# Fitting a nanobody to a winged helix-turn-helix protein

How do you cover a greasy patch when charged groups stand all around it? That is the problem posed by our target, a winged helix-turn-helix domain-containing protein from Acinetobacter. The site offers valine, proline and phenylalanine side chains among arginine, lysine and glutamate, so a binder must bury the former without stranding the latter away from water. Every structure and outcome here comes from computer prediction, and none from a laboratory measurement.

The target sequence: MRTKTEINQIATFERVISVLRVIQTTPVASTSELREKALPDISQRSAQRYLKNLERAGYVRRVMGGGDARYFLTEKSKQLFGGAA

The starting nanobody: EVQLVESGGGLVQPGGSLRLSCAASGGTFSDYWTGWFRQAPGKEREFVAAIRASTGQTAYADSVKGRFTISADNSKNTAYLQMNSLKPEDTAVYYCAKDSYSDSLDWGQGTLVTVSS

A model of the two together, with the target as the first chain:
Amino acid sequence: MRTKTEINQIATFERVISVLRVIQTTPVASTSELREKALPDISQRSAQRYLKNLERAGYVRRVMGGGDARYFLTEKSKQLFGGAA
Amino acid sequence: EVQLVESGGGLVQPGGSLRLSCAASGGTFSDYWTGWFRQAPGKEREFVAAIRASTGQTAYADSVKGRFTISADNSKNTAYLQMNSLKPEDTAVYYCAKDSYSDSLDWGQGTLVTVSS
């Protein structure tokens, strides 16, 4: 039986994968699109912080633009999906 | 090295339409997205639309949804942006961009779209 900490770590990993899949299927996804599709239970502010952390870890890259920030996958993230076309 | 050439820009009246093209040539093409960004004078470059040609999946900025349509022709390595119901606020240099293998974007030189009476 896994501990609560281990259960939380697995859920956190599954959330990262879900976010990256949304960017894979919605190219150059906005923070709002990612929140709606992958992070519906957290605030916009928490989603922004979450995505900034993924950028710092090298999984996404932010694109400058007016309004809501947008993200695309780095090579590191693309390798996780084995070139899913 | 991939080279991107935009075409189709010009002067058009409000409510009019234009179709932009982005032809890719040279180098080895990735199976990743191609898209459009635009930059108005004195403003930061902003996202307009993107498509992943292999799957047909698309994304649009809220300001253009319902008016602009992105498409791709894989046989010509070309992406298109159909711009309808154009407004003065759409006036900008439109840049094609393509996701690359090197974690960088390949950019075109830009094509000017002017929407004015």

Numbering runs sequentially along each chain, with no antibody scheme. In the starting model, the binder's Trp33, Phe37, Phe47, Ala50 and Leu105 cover a nonpolar surface made of the target's Pro27, Val28, Val63 and Phe72. From CDR3, Asp99 forms a salt bridge with the target's Lys78, and Asp103 lies between the target's Arg61 and Glu75. We compare each mutant with the parent sequence, meaning the best design so far. All substitutions are in the binder.

## D103E

D103E comes out far behind in the prediction. In the parent sequence, Asp103 hydrogen-bonds through its backbone to the target's Arg61, rests against Thr74 and bonds to the backbone of Glu75, despite the like charge nearby. With glutamate, the mutant cannot be placed reliably at all. The charge is unchanged, so the extra methylene probably spoils a close geometric fit. We keep aspartate.

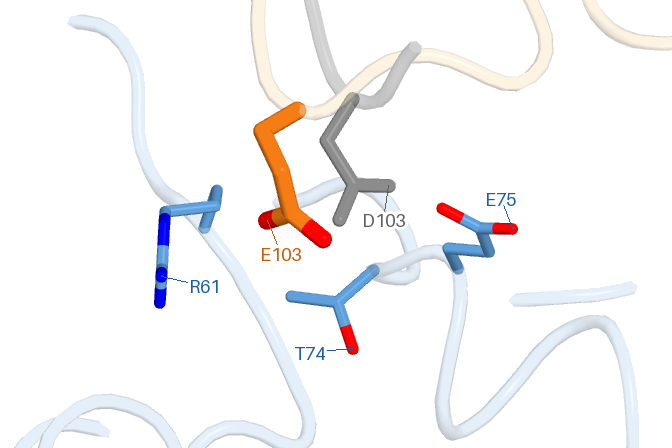
D103E beside the target's Arg61, Thr74 and Glu75, with the old side chain gray, the new one orange and target residues blue. Only one of the repeated predictions is pictured each time, with dashes for its possible hydrogen bonds; the discussion ignores those that don't recur across predictions.

## Y32H, Q57N and L105T

The mutant with Y32H, Q57N and L105T falls behind the parent sequence. Tyr32 leans on the target's Lys78 and Gln57 on Thr25, whereas their replacements only graze the target. Thr105 trades leucine's contact with the target's Phe72 for a hydrogen bond to Arg61. Gains elsewhere, including a salt bridge from the binder's Asp99 to that arginine, do not compensate. Lost nonpolar packing is a plausible cause, though we cannot separate the substitutions.

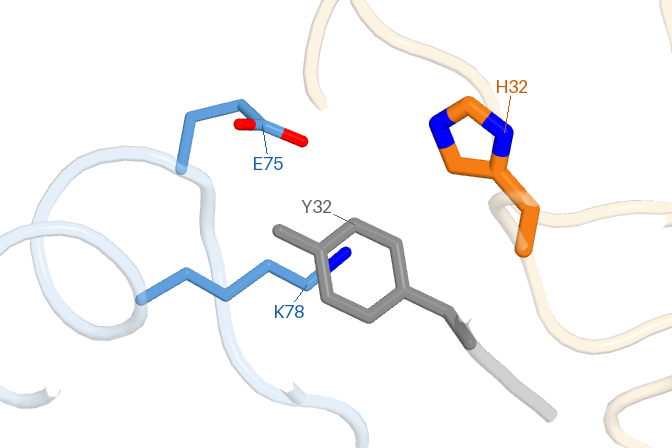
Y32H with the target's Glu75 and Lys78.

## S54A, S100R and Y101P

Together, S54A, S100R and Y101P come out ahead in the prediction. Position 54 makes no lasting contact either way. Ser100 only brushes the target's Lys78, while Arg100 reaches it with a backbone hydrogen bond. Proline, like tyrosine, stays at the fringe near the target's Glu75, but its ring may stiffen CDR3. No single substitution can claim the gain, and all three enter the parent sequence.

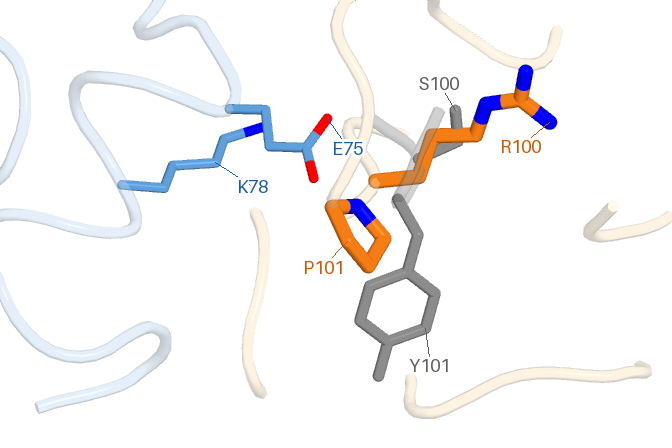
Y101P and S100R with the target's Glu75 and Lys78.

## R100T

R100T moves ahead again. The backbone hydrogen bond to the target's Lys78 disappears, and threonine merely skims Glu75, while the binder's Leu105 gains contact with the target's Val63. So that bond is dispensable. Removing a positive charge near a lysine may help, or the β-branched threonine may shape the loop more favorably. Thr100 joins the parent sequence.

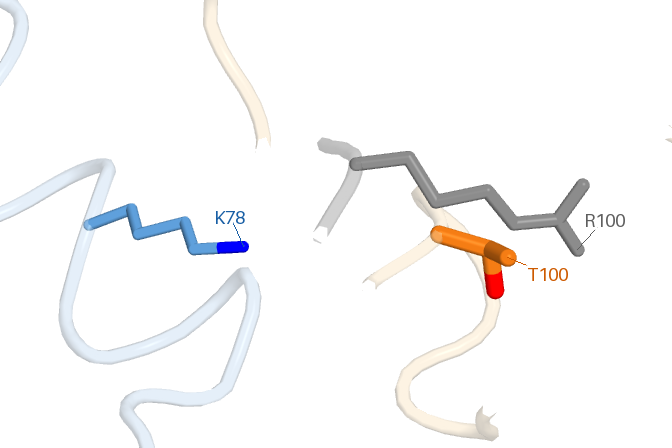
R100T with the target's Lys78.

## Q57E and D103Q

Q57E with D103Q lands far behind. The parent's Gln57 touches the target's Thr25 and its Asp103 engages Arg61, Thr74 and Glu75, but the mutant has no trustworthy binding arrangement to compare. Glutamine has glutamate's length, which fits the idea that such a chain sits badly at 103 even when uncharged. Q57E may also contribute, and we retain neither.

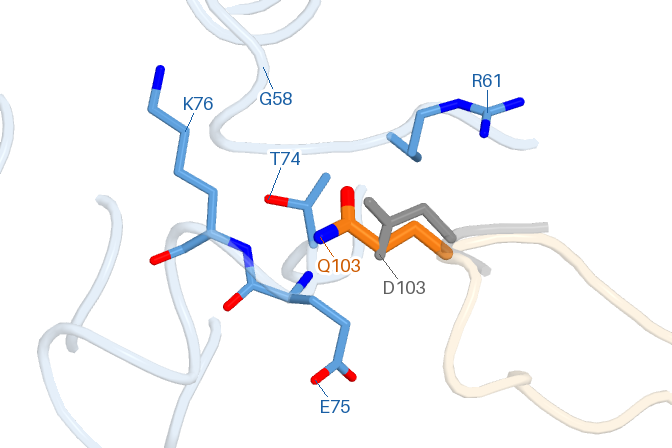
D103Q, with the mutant laid onto the earlier design's pose, near the target's Arg61, Thr74 and Glu75.

## Q57N and L105I

The prediction puts Q57N with L105I ahead. Where glutamine lies against the target's Thr25, the shorter asparagine also contacts Pro27 and hydrogen-bonds to the backbone of Gln24. The binder's Ala59 settles against Pro27 too. Isoleucine preserves leucine's hydrophobic contacts with the target's Val63 and Phe72. Recall that Q57N made little contact in an earlier, losing combination, so its value may depend on context. The parent sequence takes both substitutions.

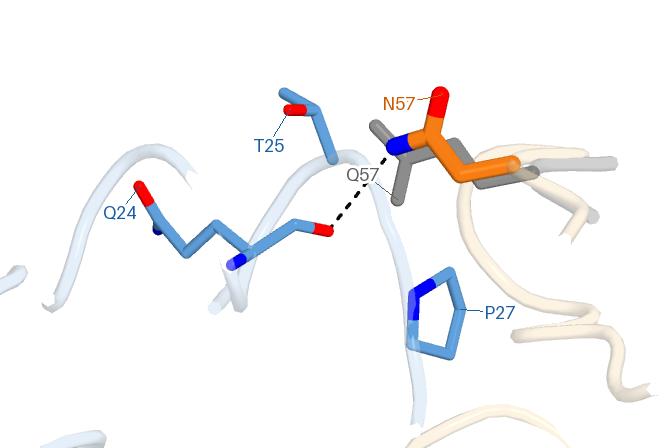
Q57N with the target's Gln24, Thr25 and Pro27.

## D31N, P101E and I105V

D31N, P101E and I105V leave the prediction essentially level. Asp31 hardly reaches the target, while Asn31 makes a backbone hydrogen bond to its Lys78. Glu101 stays as marginal to the target's Glu75 as proline. The smaller Val105 holds the target's Phe72 but lets go of Val63. A gain and a loss may cancel, or both may be minor. The parent sequence stands.

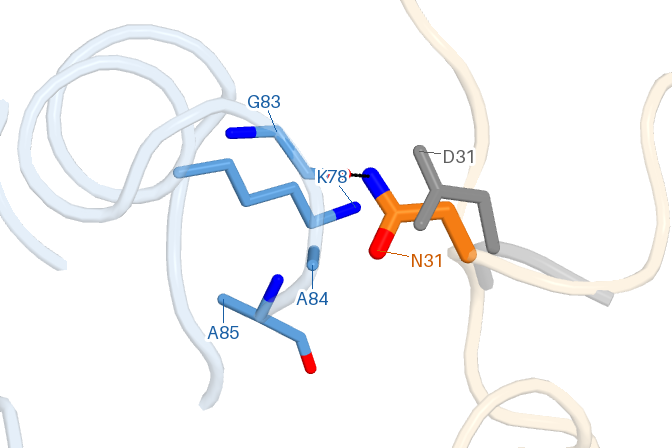
D31N with the target's Lys78, Gly83, Ala84 and Ala85.

## D31V, A59L and P101Y

With D31V, A59L and P101Y, the mutant comes out far behind. Val31 loses even aspartate's faint contact, while Tyr101 presses on the target's Glu75 and Lys78. Ala59 fits against the target's Thr26 and Pro27; leucine keeps Thr26 but meets Glu33 instead of Pro27. The binder's Tyr32 and Phe47 lose hydrogen bonds, and Asn57 leaves the target's Thr25. Since the starting design already has Tyr101, I suspect that bulk at 59 shifts the binder.

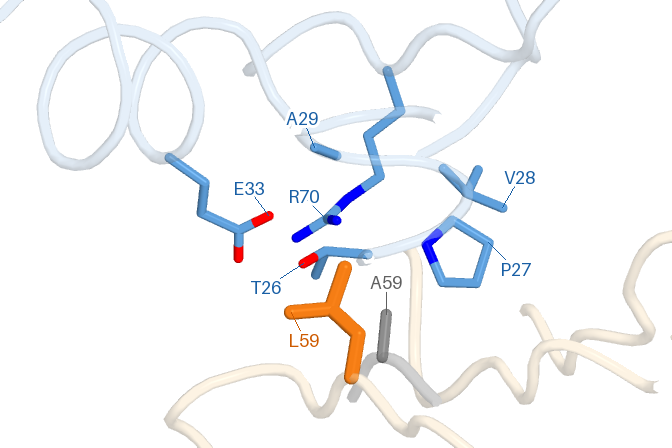
A59L among the target's Thr26, Pro27, Val28, Glu33 and Arg70.

## A50Q, T58Y and A59G

A50Q, T58Y and A59G also trail by a wide margin. Gln50 keeps alanine's contact with the target's Val28 and adds Pro27, including a hydrogen bond to its backbone. But Tyr58 loses threonine's light touch, Gly59 gives up the target's Thr26 and Pro27, and the binder's Arg52 loses its bond to the target's Gln24. Adding a polar group over a nonpolar loop while removing a fitted methyl could both be costly.

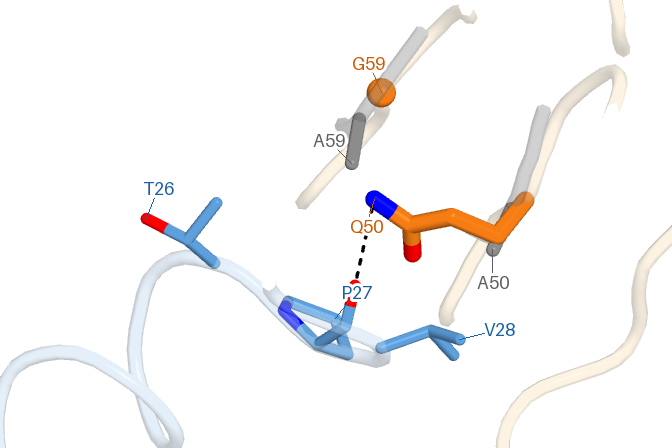
A50Q and A59G with the target's Thr26, Pro27 and Val28.

## S102D

S102D makes no appreciable difference. Serine has no persistent partner, and aspartate only brushes the target's Arg61, forming no salt bridge. Elsewhere, the binder's Trp107 slips off the target's Val63. An opposite charge in the neighborhood apparently offers little without a close approach, and we keep serine.

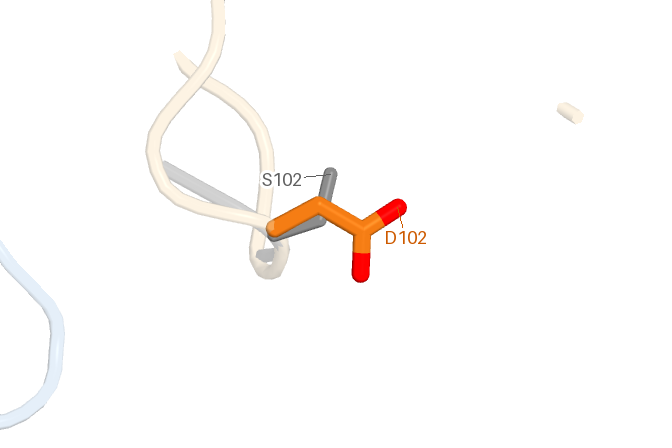
S102D, with no target residue near enough to be drawn.

## N57R, A59I and P101N

N57R, A59I and P101N finish far behind in the prediction. Arginine gives up asparagine's bond to the target's Gln24 and its Pro27 contact, scarcely reaching Thr25. Ile59, like leucine, exchanges the target's Pro27 for Glu33. Asn101 moves against the target's Glu75, while the binder's Tyr32 loses its hydrogen bond there. The pattern suggests again that this part of CDR2 needs compact side chains, without proving which substitution matters.

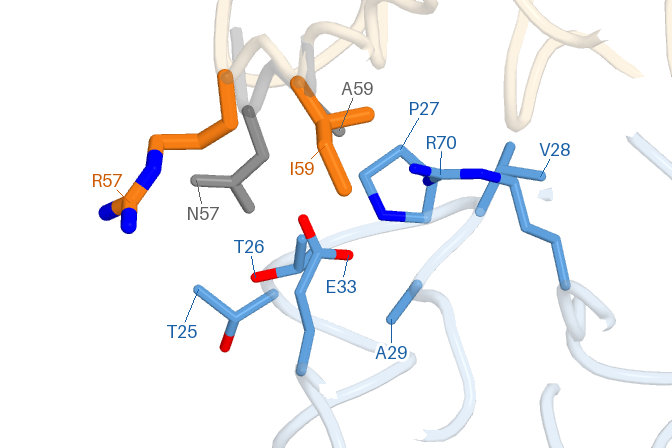
A59I and N57R with the target's Thr25, Thr26, Pro27, Val28 and Glu33.

## R52K

R52K draws level with the parent sequence. Lysine preserves arginine's hydrogen bond to the backbone of the target's Gln24 but loses the Ala85 contact, and the binder's Trp107 leaves the target's Val63. Either basic group can donate to a carbonyl, so the guanidinium seems unnecessary. With no gain, Arg52 stays.

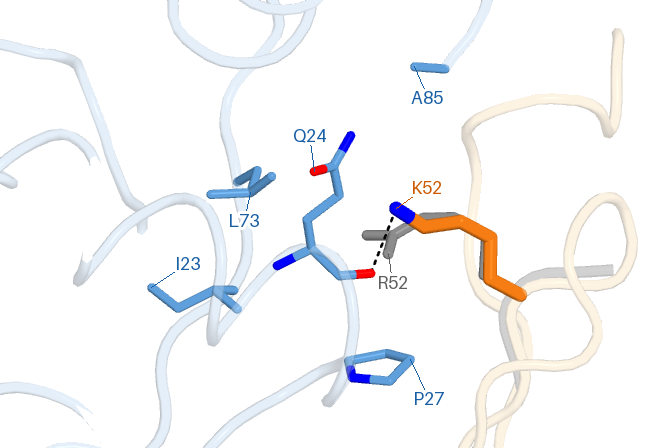
R52K with the target's Ile23, Gln24, Pro27, Leu73 and Ala85.

## D103H and S104A

D103H with S104A comes out neither ahead nor behind. Histidine keeps aspartate's hydrogen bonds and Thr74 contact, removes the like charge beside the target's Glu75, and adds packing against Arg61 and Phe72. Ala104 loses serine's faint contacts, and the binder's Ala59, Asp99 and Trp107 each give up an interaction. So position 103 need not be acidic or tiny. Perhaps histidine works because, like aspartate, it carries a polar group close to the backbone. The parent sequence is unchanged.

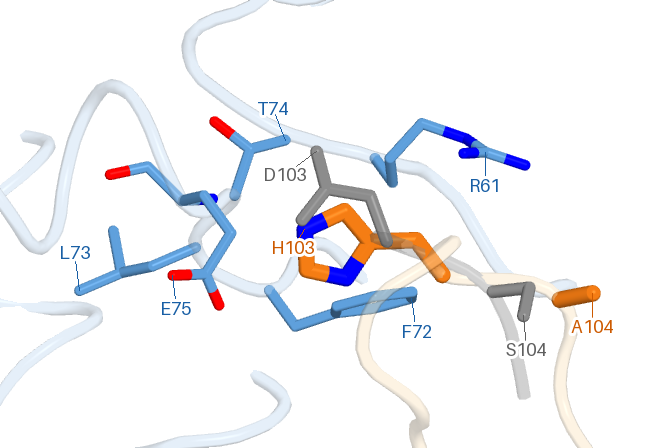
D103H and S104A with the target's Arg61, Phe72, Thr74 and Glu75.

## R52Y

With R52Y, the prediction holds steady. Tyrosine drops arginine's hydrogen bond and Ala85 contact, only skimming the target's Gln24 and Pro27, and the binder's Asn57 comes away from Pro27. The bond that lysine preserved therefore seems to contribute little itself.

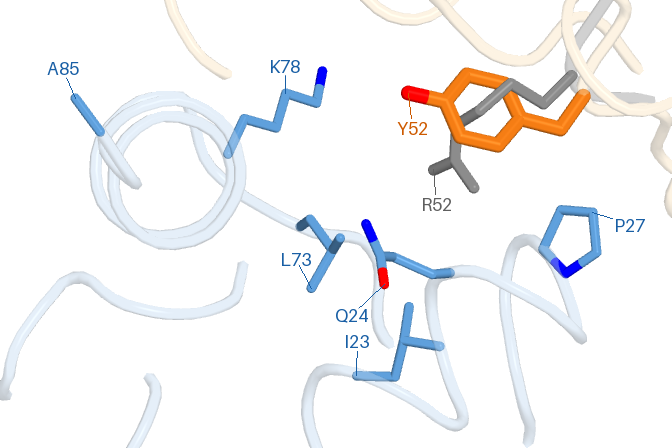
R52Y with the target's Gln24, Pro27, Lys78 and Ala85.

## D99K

D99K ends in a virtual tie, despite reversing a charge. Aspartate pairs with the target's Lys78; lysine pairs with Glu75 instead, keeps Phe72 and adds Thr74 and Ala85. The binder's Asp31 takes over the Lys78 salt bridge, while its Ala59 and Trp107 lose contacts. Because this helix offers both signs of charge, either side chain can apparently find a partner. We stay with Asp99.

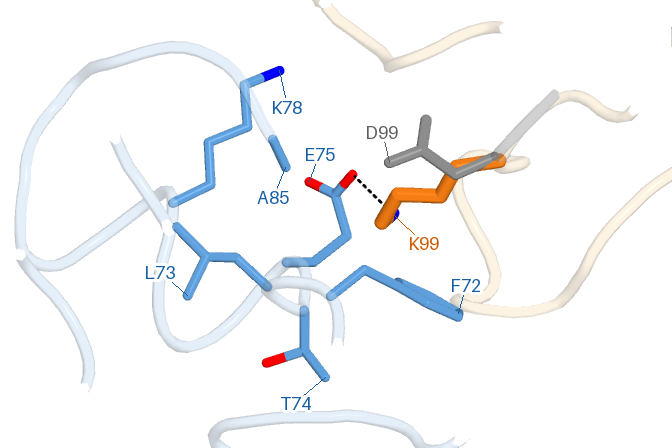
D99K with the target's Phe72, Thr74, Glu75, Lys78 and Ala85.

## D31R, P101L and D103P

The combination of D31R, P101L and D103P drops far behind. Arg31 gains a firmer contact with the target's Ala85, and Leu101 remains peripheral. Pro103 keeps the backbone bond to the target's Arg61 but loses Thr74 and Glu75. The binder's Tyr32 loses its hydrogen bond, as do the backbones of Arg45 and Phe47. Proline has no polar side chain to bond with, making it a likely, though unproven, cause.

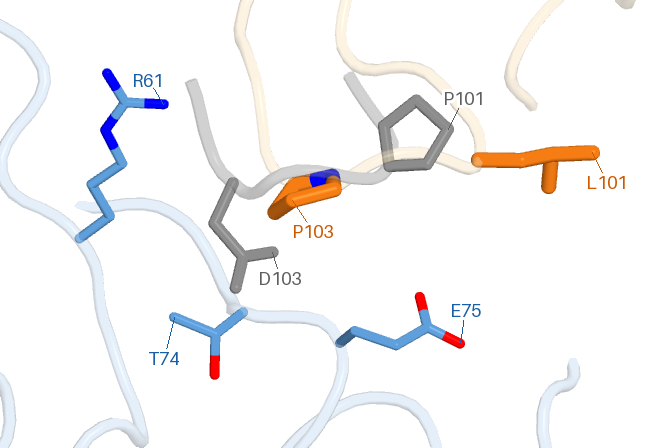
D103P and P101L with the target's Arg61, Thr74 and Glu75.

## R52L and S104W

R52L with S104W keeps pace with the parent sequence. Leucine surrenders arginine's hydrogen bond and only grazes the target's Gln24 and Pro27. Tryptophan, for all its size, makes just a glancing contact with the target's Arg61, much as serine does. Added hydrophobic surface presumably earns nothing when it finds no surface to cover, and neither substitution is kept.

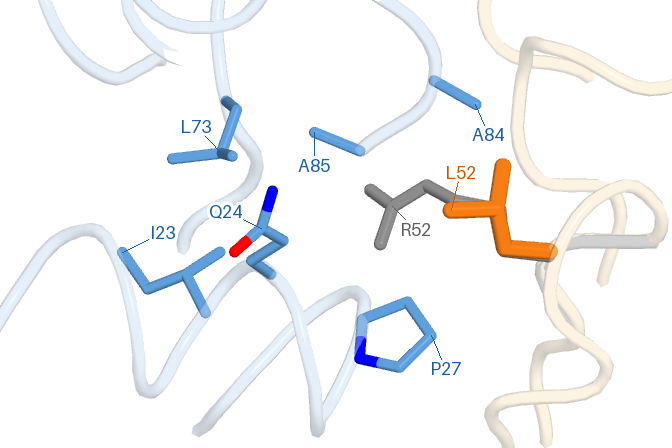
R52L with the target's Ile23, Gln24, Pro27, Leu73 and Ala85.

## N57Y, D99S and D103R

N57Y, D99S and D103R come out far behind, with no dependable placement on the target. They replace the binder's contacts with the target's Gln24 loop, the Lys78 salt bridge and the fit beside Thr74 all at once. Arginine is another long, flexible chain at 103, but we cannot apportion the blame.

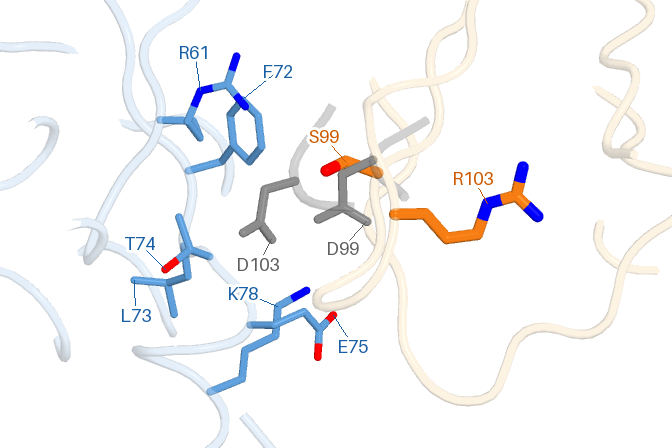
D103R and D99S, with the mutant laid onto the earlier design's pose, near the target's Arg61, Phe72, Thr74, Glu75 and Lys78.

## R52M and P101R

For R52M with P101R, the prediction shows no real change. Methionine loses arginine's hydrogen bond and merely brushes the target's Pro27, while Arg101 lies closer against Glu75 than proline does, without a salt bridge. The binder's Ala50 gains Pro27 as Asn57 loses it, and Arg45 loses a backbone bond. Both substituted positions appear permissive, and the parent sequence stands.

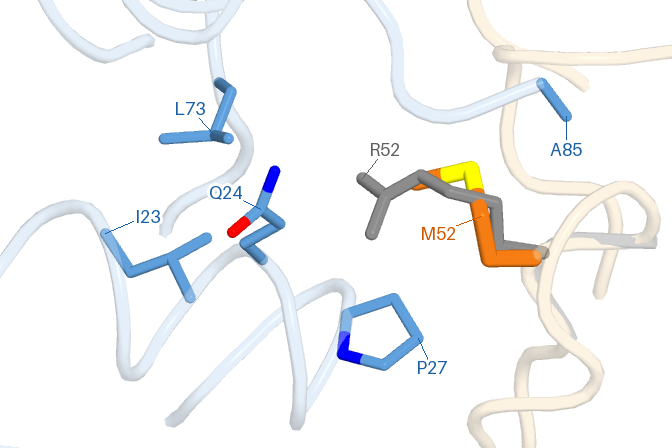
R52M with the target's Ile23, Gln24, Pro27, Leu73 and Ala85.

## What this target wants

The best design carries S54A, Q57N, S100T, Y101P and L105I. It comes out far ahead of the starting nanobody in the prediction, with a confidently modelled interface.

Its sequence: EVQLVESGGGLVQPGGSLRLSCAASGGTFSDYWTGWFRQAPGKEREFVAAIRAATGNTAYADSVKGRFTISADNSKNTAYLQMNSLKPEDTAVYYCAKDTPSDSIDWGQGTLVTVSS

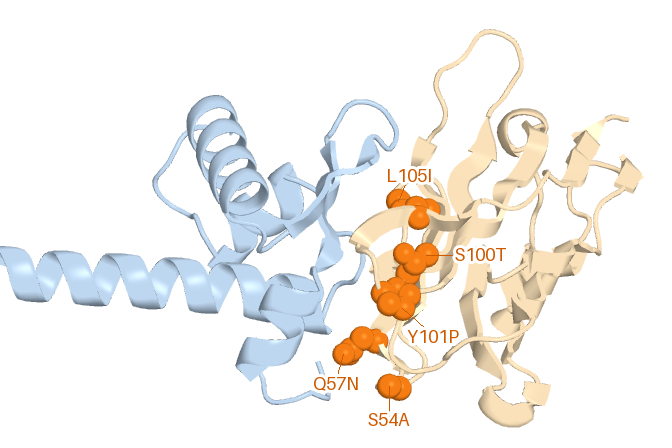
The whole final complex, with the target pale blue, the binder pale orange and side chains that differ from the start as orange spheres.

The predictions favor a nonpolar center. The binder's Trp33, Phe37, Phe47 and Trp107 cover the target's Val28, Val63 and Phe72, while Arg45 and Phe47 bond backbone to backbone with the target's Gly66 and Gly65. These binder residues are never varied here, so their role rests on the model alone. Beside them, position 105 suits a branched aliphatic side chain such as isoleucine.

Against the target's loop from Thr26 to Val28, the predictions favor compact residues: alanine at 50 and 59, and asparagine at 57, though the evidence comes from combined substitutions. In CDR3, they favor threonine over arginine at 100 and accept either aspartate or lysine at 99, where each finds a salt bridge. Position 103 is demanding, and suits aspartate or histidine, which both bond to the backbone of the target's Glu75. Positions 52, 101, 102 and 104 leave more freedom.

Above all, the predictions argue against glutamate at 103. Less directly, they warn against glutamine, arginine or proline there, large side chains at 57, and either bulk or glycine at 59.